The target is a 4Fe-4S ferredoxin-type domain-containing protein from unclassified Lactobacillus, and the binder is a nanobody.

Target sequence: MKLLLDSKRCIACGLCLREHPELFDLDDRGIAHFKKNLTSDSSVEIDSKKAKDLRSTITNCPGKAFRIDR
Starting binder sequence: QVQLQESGGGLVQAGGSLRLSCTTSGLTSSIVSISWFRQAPGEEREFVGAIRLSDDRADYADSVKGRFTISRDNAKNTFYLQMNSLKTEDTAVYYCAALALIRGEGRRFLIYWGQGTQVTVSS

Every structure and every statement about binding in this document comes from computational prediction, not from measurement.

The first step takes the starting design as its template and makes three mutations: p.Arg52Val in CDR2, with p.Leu99Thr and p.Phe109Trp in CDR3. (Residues are numbered sequentially along each chain.) The complex formed by the target and the binder bearing all three is likely much looser than with the template. In the template, Arg52 hydrogen-bonds to the backbone of the target's Cys10 and packs against Ile11, Ala12 and Ile31. Leu99 lies against the target's Cys13, Gly14 and Leu26, and Phe109 against Leu17 and Leu26. The model cannot place the triple variant with confidence, so its new contacts are unknown. Valine cannot make arginine's side-chain hydrogen bond, which may contribute, but the three changes cannot be separated. The template stays as it was.

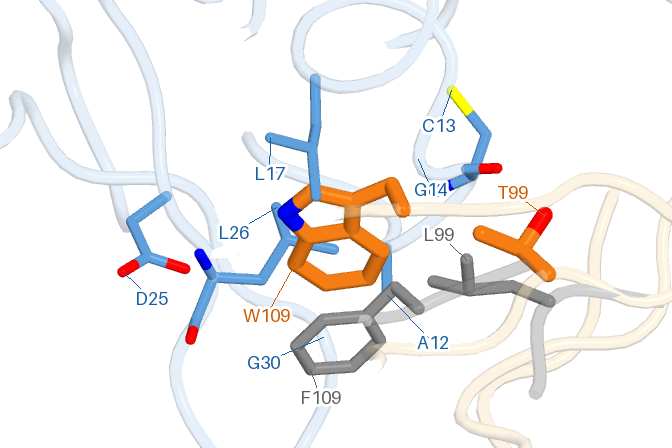
Close-up of p.Leu99Thr and p.Phe109Trp laid onto the earlier design's pose, with the old side chains gray, the new ones orange and the target's residues, including Cys13, Leu17 and Leu26, blue. Only one of the repeated predictions is pictured each time, with dashes for its possible hydrogen bonds; the text follows the consensus of the predictions, so the two can differ.

The second step tests position 52 alone, with p.Arg52Tyr. This mutation, within the binding region of the binder, is predicted to disfavor binding to the target. Tyr52 keeps the contact with the target's Ala12 but loses the hydrogen bond to the backbone of Cys10 and the packing on Ile11 and Ile31. Elsewhere, Leu99 gains a contact with Ala12, while Arg107 gives up its hydrogen bond to the backbone of Asp27. A plausible reason is that the rigid ring cannot stand in for arginine's long, flexible, polar chain. The template is unchanged.

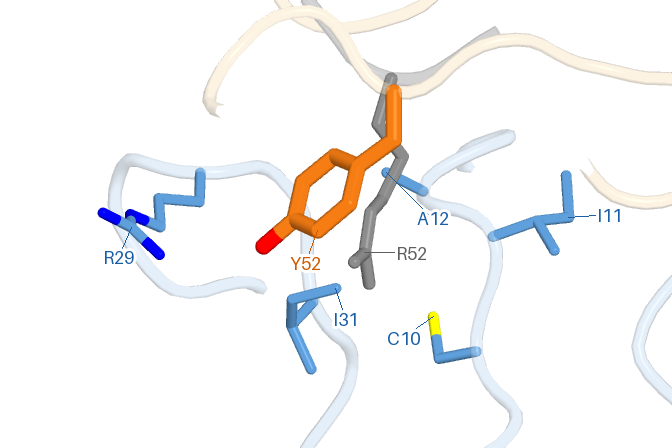
Close-up of p.Arg52Tyr beside the target's Cys10, Ile11, Ala12, Arg29 and Ile31.

The third step is p.Phe109Tyr, in CDR3. Engagement of the target by this variant is predicted to wane severely. Phe109 packs against the target's Leu17 and Leu26, two greasy side chains. Tyrosine keeps the aromatic ring and adds only a hydroxyl group, yet no reliable placement emerges for the variant. The likely difficulty is that polar hydroxyl, which is poorly suited to a hydrophobic contact. Phe109 is retained.

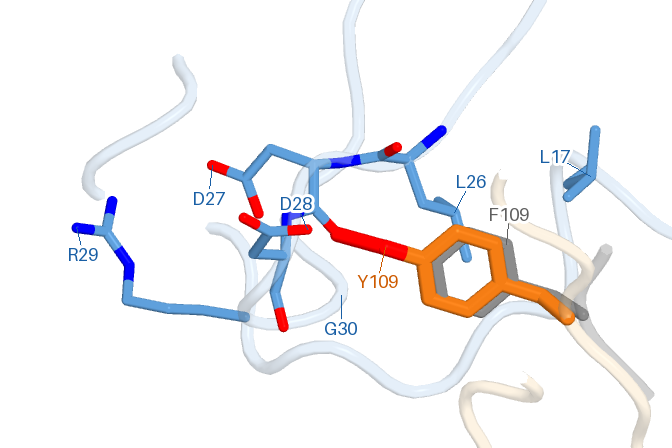
Close-up of p.Phe109Tyr near the target's Leu17, Leu26, Asp27, Asp28, Arg29 and Gly30.

The fourth step, also in CDR3, is p.Arg107Gln. When it is introduced, the complex with the target is predicted to be far weaker. Arg107 forms salt bridges with the target's Asp25 and Asp28 and hydrogen-bonds to the backbone of Leu26 and Asp27. Glutamine is polar but uncharged, so it can form no salt bridge, and this probably costs the design much of its hold on the acidic patch. The variant's own contacts cannot be read, because its modelled pose is not trustworthy. The template keeps Arg107.

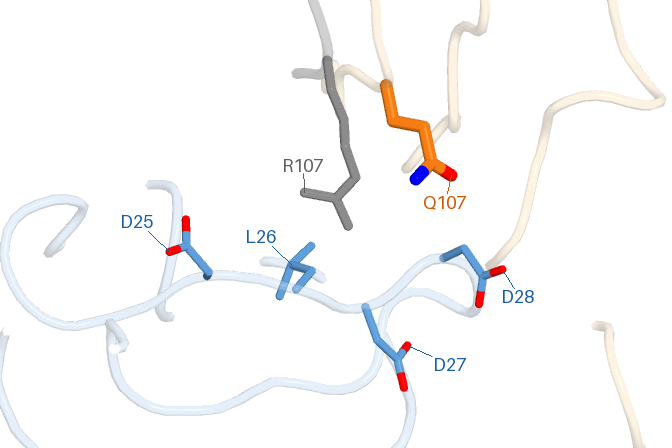
Close-up of p.Arg107Gln at the target's Asp25, Leu26, Asp27 and Asp28.

The fifth step combines p.Ser33Leu in CDR1 with p.Leu101Phe and p.Phe109Pro in CDR3. Per the model, binding after these mutations, relative to the template, moves sharply downward. Ser33 hydrogen-bonds to the backbone of the target's Ala12 and packs on that residue, Leu101 lies against Asp28, and Phe109 covers Leu17 and Leu26. The prediction settles on no dependable arrangement for the variant. Leucine cannot make serine's side-chain hydrogen bond and proline has no aromatic ring, so either loss may matter, but nothing here isolates one. None of the three is carried forward.

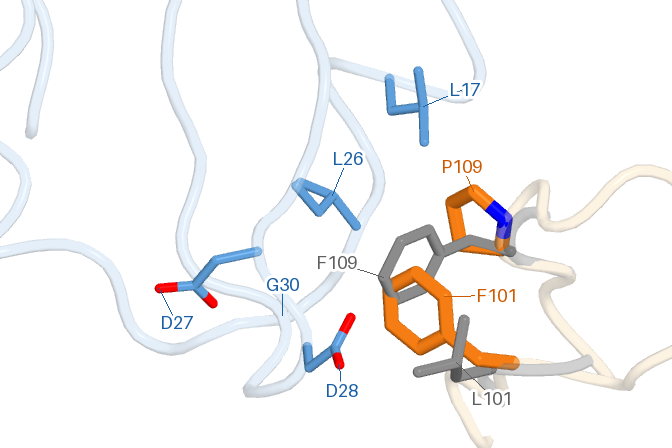
Close-up of p.Leu101Phe and p.Phe109Pro laid onto the earlier design's pose, near the target's Leu17, Leu26, Asp27, Asp28 and Gly30.

The sixth step is p.Arg103Asp, in CDR3. The complex formed by the target and the binder bearing this mutation is likely much looser than with the template. Arg103 makes a salt bridge with the target's Asp28. Aspartate reverses the charge at this position, so attraction probably gives way to repulsion between two acids. The model offers no firm pose from which to check this. Arg103 stays.

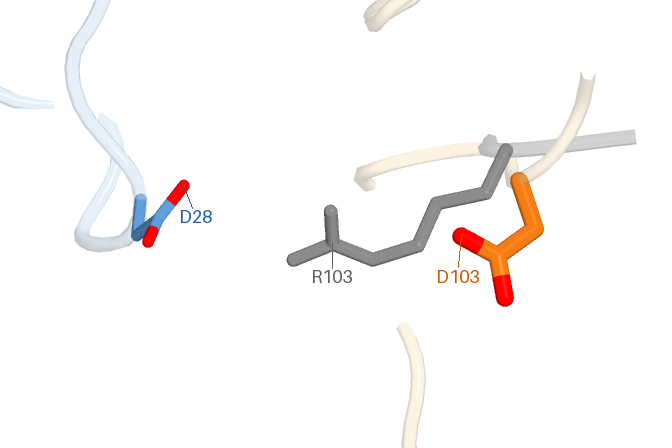
Close-up of p.Arg103Asp facing the target's Asp28.

The seventh step joins p.Arg52Met in CDR2 to p.Phe109Ile and p.Ile111Val in CDR3. Together, within the binding region of the binder, they are predicted to disfavor binding to the target strongly. In the template, Arg52 and Phe109 make the contacts already described, and Ile111 packs on the target's Gly14, Leu15 and Arg18. All three replacements are hydrophobic, and the variant's placement is too uncertain to interpret. Methionine is long but lacks arginine's hydrogen-bonding group, a possible factor whose share cannot be separated from the others. The template stands.

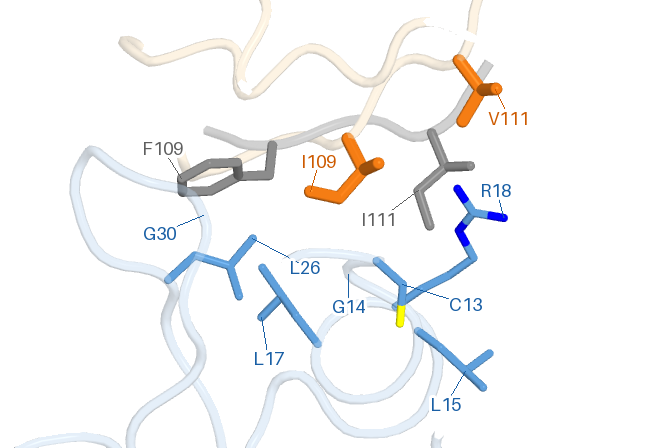
Close-up of p.Phe109Ile and p.Ile111Val near the target's Cys13, Gly14, Leu15, Leu17, Arg18, Leu26 and Gly30.

The eighth step returns to CDR2 with p.Arg52Trp alone. Engagement of the target by this variant is predicted to wane greatly. The arginine's hydrogen bond to the backbone of Cys10 and its packing on Ile11, Ala12 and Ile31 are what is at stake, and no credible new contacts can be assigned to the tryptophan. Its broad, rigid side chain probably fits poorly where a slender one sits. The template again keeps Arg52.

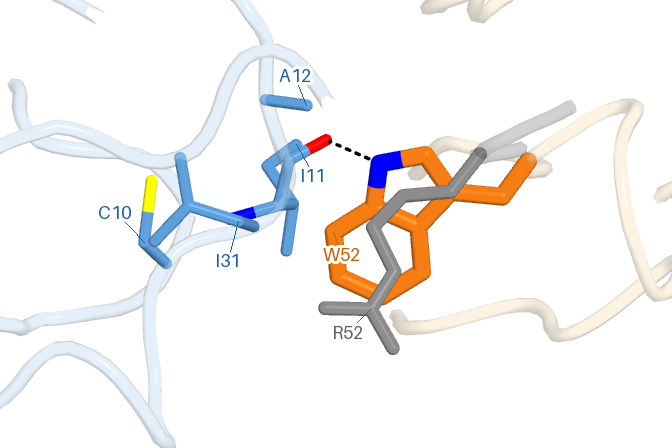
Close-up of p.Arg52Trp near the target's Cys10, Ile11, Ala12 and Ile31.

The ninth step is p.Arg52Asp. When it is introduced, the complex with the target is predicted to be much weaker. Aspartate is polar, like arginine, but short and oppositely charged. It is probably too short to reproduce both the hydrogen bond to Cys10 and the packing on Ile11, Ala12 and Ile31, though the model gives no clear view of what it does instead. Arg52 remains in the template.

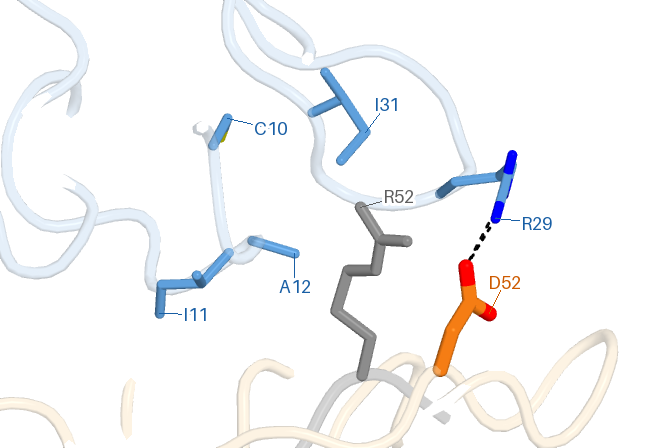
Close-up of p.Arg52Asp near the target's Cys10, Ile11, Ala12, Arg29 and Ile31.

The tenth step moves to CDR1 with p.Val32Pro. Per the model, binding after this mutation, relative to the template, moves upward. Val32 packs on the target's Arg29, and Pro32 touches both Arg29 and Gly30. Farther away, Phe47 gains a contact with Leu15 and Asp59 one with Pro62, while Ala50 loses Ile11, Arg52 loses Ile31 and Ser54 loses Arg29. The wider contact at position 32 may help, but with gains and losses so mixed, the contacts do not fully explain the result. The variant with Pro32 becomes the new template.

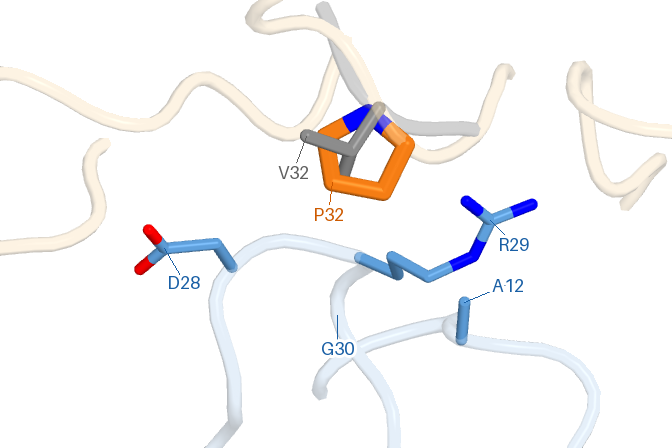
Close-up of p.Val32Pro near the target's Ala12, Asp28, Arg29 and Gly30.

The eleventh step combines p.Pro32Phe in CDR1, p.Asp59Glu in CDR2 and p.Ile111Arg in CDR3. The complex formed by the target and the binder bearing these mutations is likely tighter than with the template. Phe32 keeps Arg29 and Gly30 and adds Asp28. Glu59 packs on Ile11 and Pro62, as Asp59 does. Ile111 has only a marginal contact with Arg18 in this template, whereas Arg111 hydrogen-bonds to the backbone of Cys13, despite sitting close to the like-charged Arg18. Leu99 also gains Cys13, and Phe109 loses Gly30. The larger surface of phenylalanine and the new hydrogen bond are both plausible contributors, but the step does not separate them. All three mutations enter the template.

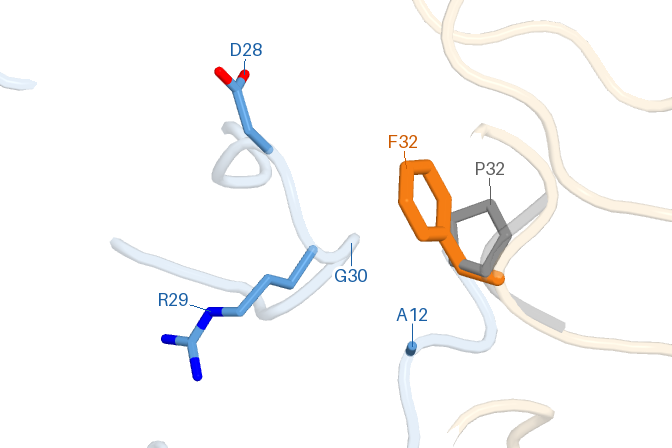
Close-up of p.Pro32Phe near the target's Ala12, Asp28, Arg29 and Gly30.

The twelfth step combines p.Ser33Thr in CDR1, p.Glu59Asp in CDR2 and p.Arg111Gln in CDR3. Within the binding region of the binder, this set is predicted to disfavor binding to the target strongly. Thr33 keeps the hydrogen bond to the backbone of Ala12, adds one to Ile11 and packs on Cys13. Gln111 keeps the bond to the backbone of Cys13. Asp59, however, only grazes Ile11, Pro62 and Gly63, and Arg52 loses its packing on Ala12. The shorter acid may loosen that edge, but these contacts do not account for so large a drop. The template is unchanged.

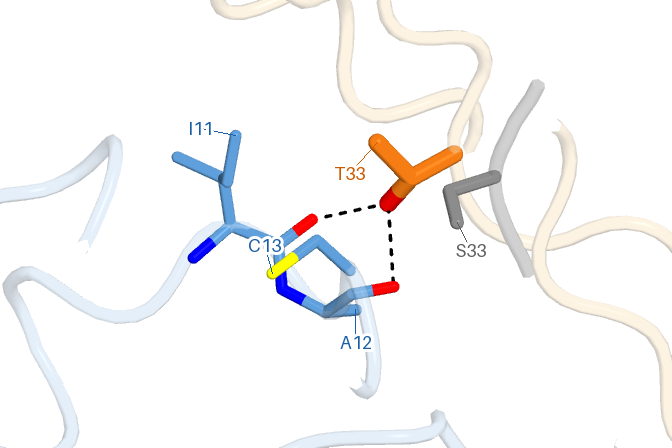
Close-up of p.Ser33Thr near the target's Ile11, Ala12 and Cys13.

The thirteenth step is p.Arg107Asn, in CDR3. Engagement of the target by this variant is predicted to wane. Arg107's salt bridges with Asp25 and Asp28 and its hydrogen bonds to the backbone of Leu26 and Asp27 all disappear, and Asn107 holds no lasting contact with the target. Leu101 and Arg103 also lose their contacts with Asp28. Like glutamine, asparagine carries no charge to pair with the aspartates, which probably explains much of the loss. Arg107 stays.

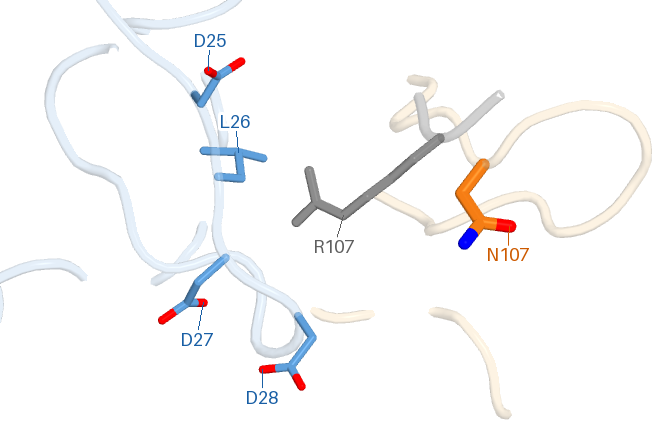
Close-up of p.Arg107Asn near the target's Asp25, Leu26, Asp27 and Asp28.

The fourteenth step is p.Arg111Tyr, in CDR3. When it is introduced, the complex with the target is predicted to be tighter. Tyr111 keeps the hydrogen bond to the backbone of Cys13, adds one to Leu15 and packs on Arg18. Leu99 gains Gly14 and Leu26. In exchange, Arg57 loses its hydrogen bond to the backbone of Lys8 and its packing on Arg9, and Leu101 loses Asp28. A likely reason is that tyrosine puts a neutral aromatic ring beside Arg18 in place of a like charge. Tyr111 enters the template.

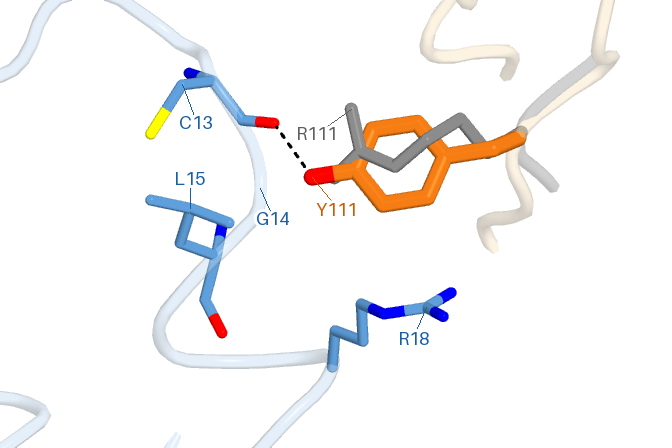
Close-up of p.Arg111Tyr near the target's Cys13, Gly14, Leu15 and Arg18.

The fifteenth step combines p.Ala50Tyr in CDR2 with p.Leu99Asp and p.Tyr111Asp in CDR3. Per the model, binding after these mutations, relative to the template, moves far downward. Ala50 makes only slight contact with Ile11 and Cys13, but Leu99 packs on Gly14 and Leu26, and Tyr111 makes the contacts just gained. No pose of the variant is secure enough to describe. Placing a charged aspartate where Leu99 meets Leu26 is probably unfavorable, though the blame cannot be divided among the three. The template is kept.

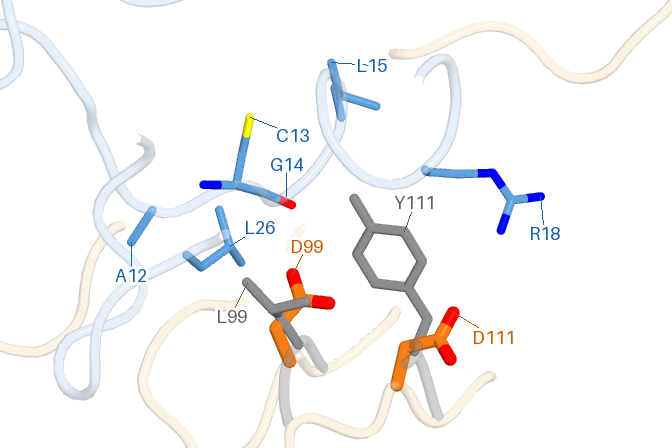
Close-up of p.Leu99Asp and p.Tyr111Asp laid onto the earlier design's pose, near the target's Ala12, Cys13, Gly14, Leu15, Arg18 and Leu26.

The sixteenth step is p.Leu99Val, in CDR3. The complex formed by the target and the binder bearing this mutation is likely much looser than with the template. Val99 packs on Cys13 but no longer on Gly14 or Leu26. Arg57 regains Lys8 and Arg9, and Tyr111 gains Gly14, yet Tyr111 loses its hydrogen bond to Leu15, Phe47 its contact with Leu15, and Asp62 its salt bridge with Lys64. Valine is hydrophobic too, but shorter, and probably cannot fill leucine's place. Leu99 stays.

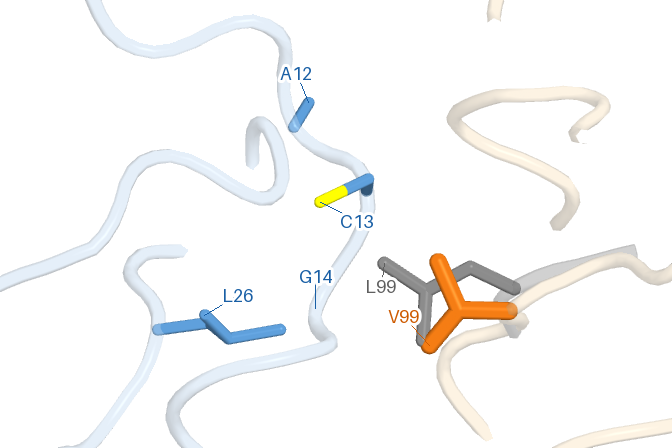
Close-up of p.Leu99Val near the target's Ala12, Cys13, Gly14 and Leu26.

The best design overall is therefore the template set at the p.Arg111Tyr step. It differs from the start by p.Val32Phe, p.Asp59Glu and p.Ile111Tyr, and is predicted to bind far better.

Final binder sequence: QVQLQESGGGLVQAGGSLRLSCTTSGLTSSIFSISWFRQAPGEEREFVGAIRLSDDRAEYADSVKGRFTISRDNAKNTFYLQMNSLKTEDTAVYYCAALALIRGEGRRFLYYWGQGTQVTVSS

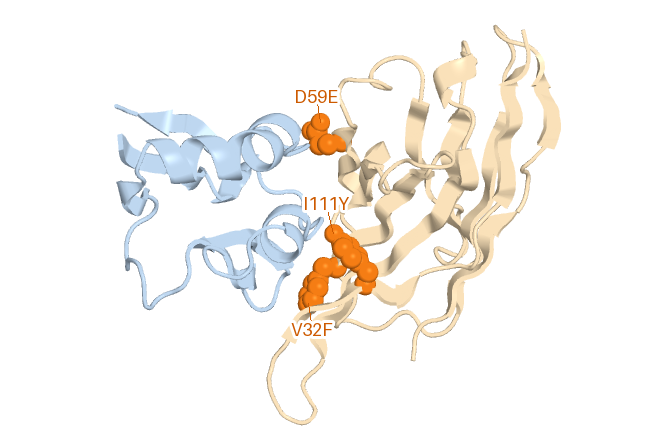
The whole final complex, with the target pale blue, the binder pale orange and the side chains that differ from the start shown as orange spheres.

Taken together, the predictions favor a binder that meets this target's acidic patch with positive charge and its hydrophobic surface with well-fitted, greasy side chains. Arg107 pairs with Asp25 and Asp28, and both neutral amides tried there are predicted to be worse. Arg103 pairs with Asp28, and an acid in its place is strongly disfavored. Position 52 wants arginine, which combines length with a hydrogen bond to the backbone of Cys10; tyrosine, tryptophan and aspartate each fall short alone, and valine and methionine do so in combinations.

Against Leu17 and Leu26, position 109 favors phenylalanine, and even an added hydroxyl is costly. Position 99 favors leucine over the shorter valine, while threonine and aspartate there appear only in losing combinations. At position 111, tyrosine is favored over arginine, serving both the backbone of Cys13 and Leu15 and the side chain of Arg18.

Other lessons are less certain. Position 32 seems to reward a side chain that spreads over Arg29 and Gly30, but phenylalanine arrives there alongside other changes, as does glutamate at position 59. Ser33 is best left alone for now, since its replacements are tested only in company. The clearest things to avoid are removing or reversing the charge of the CDR3 arginines, replacing Arg52, and adding polarity to Phe109.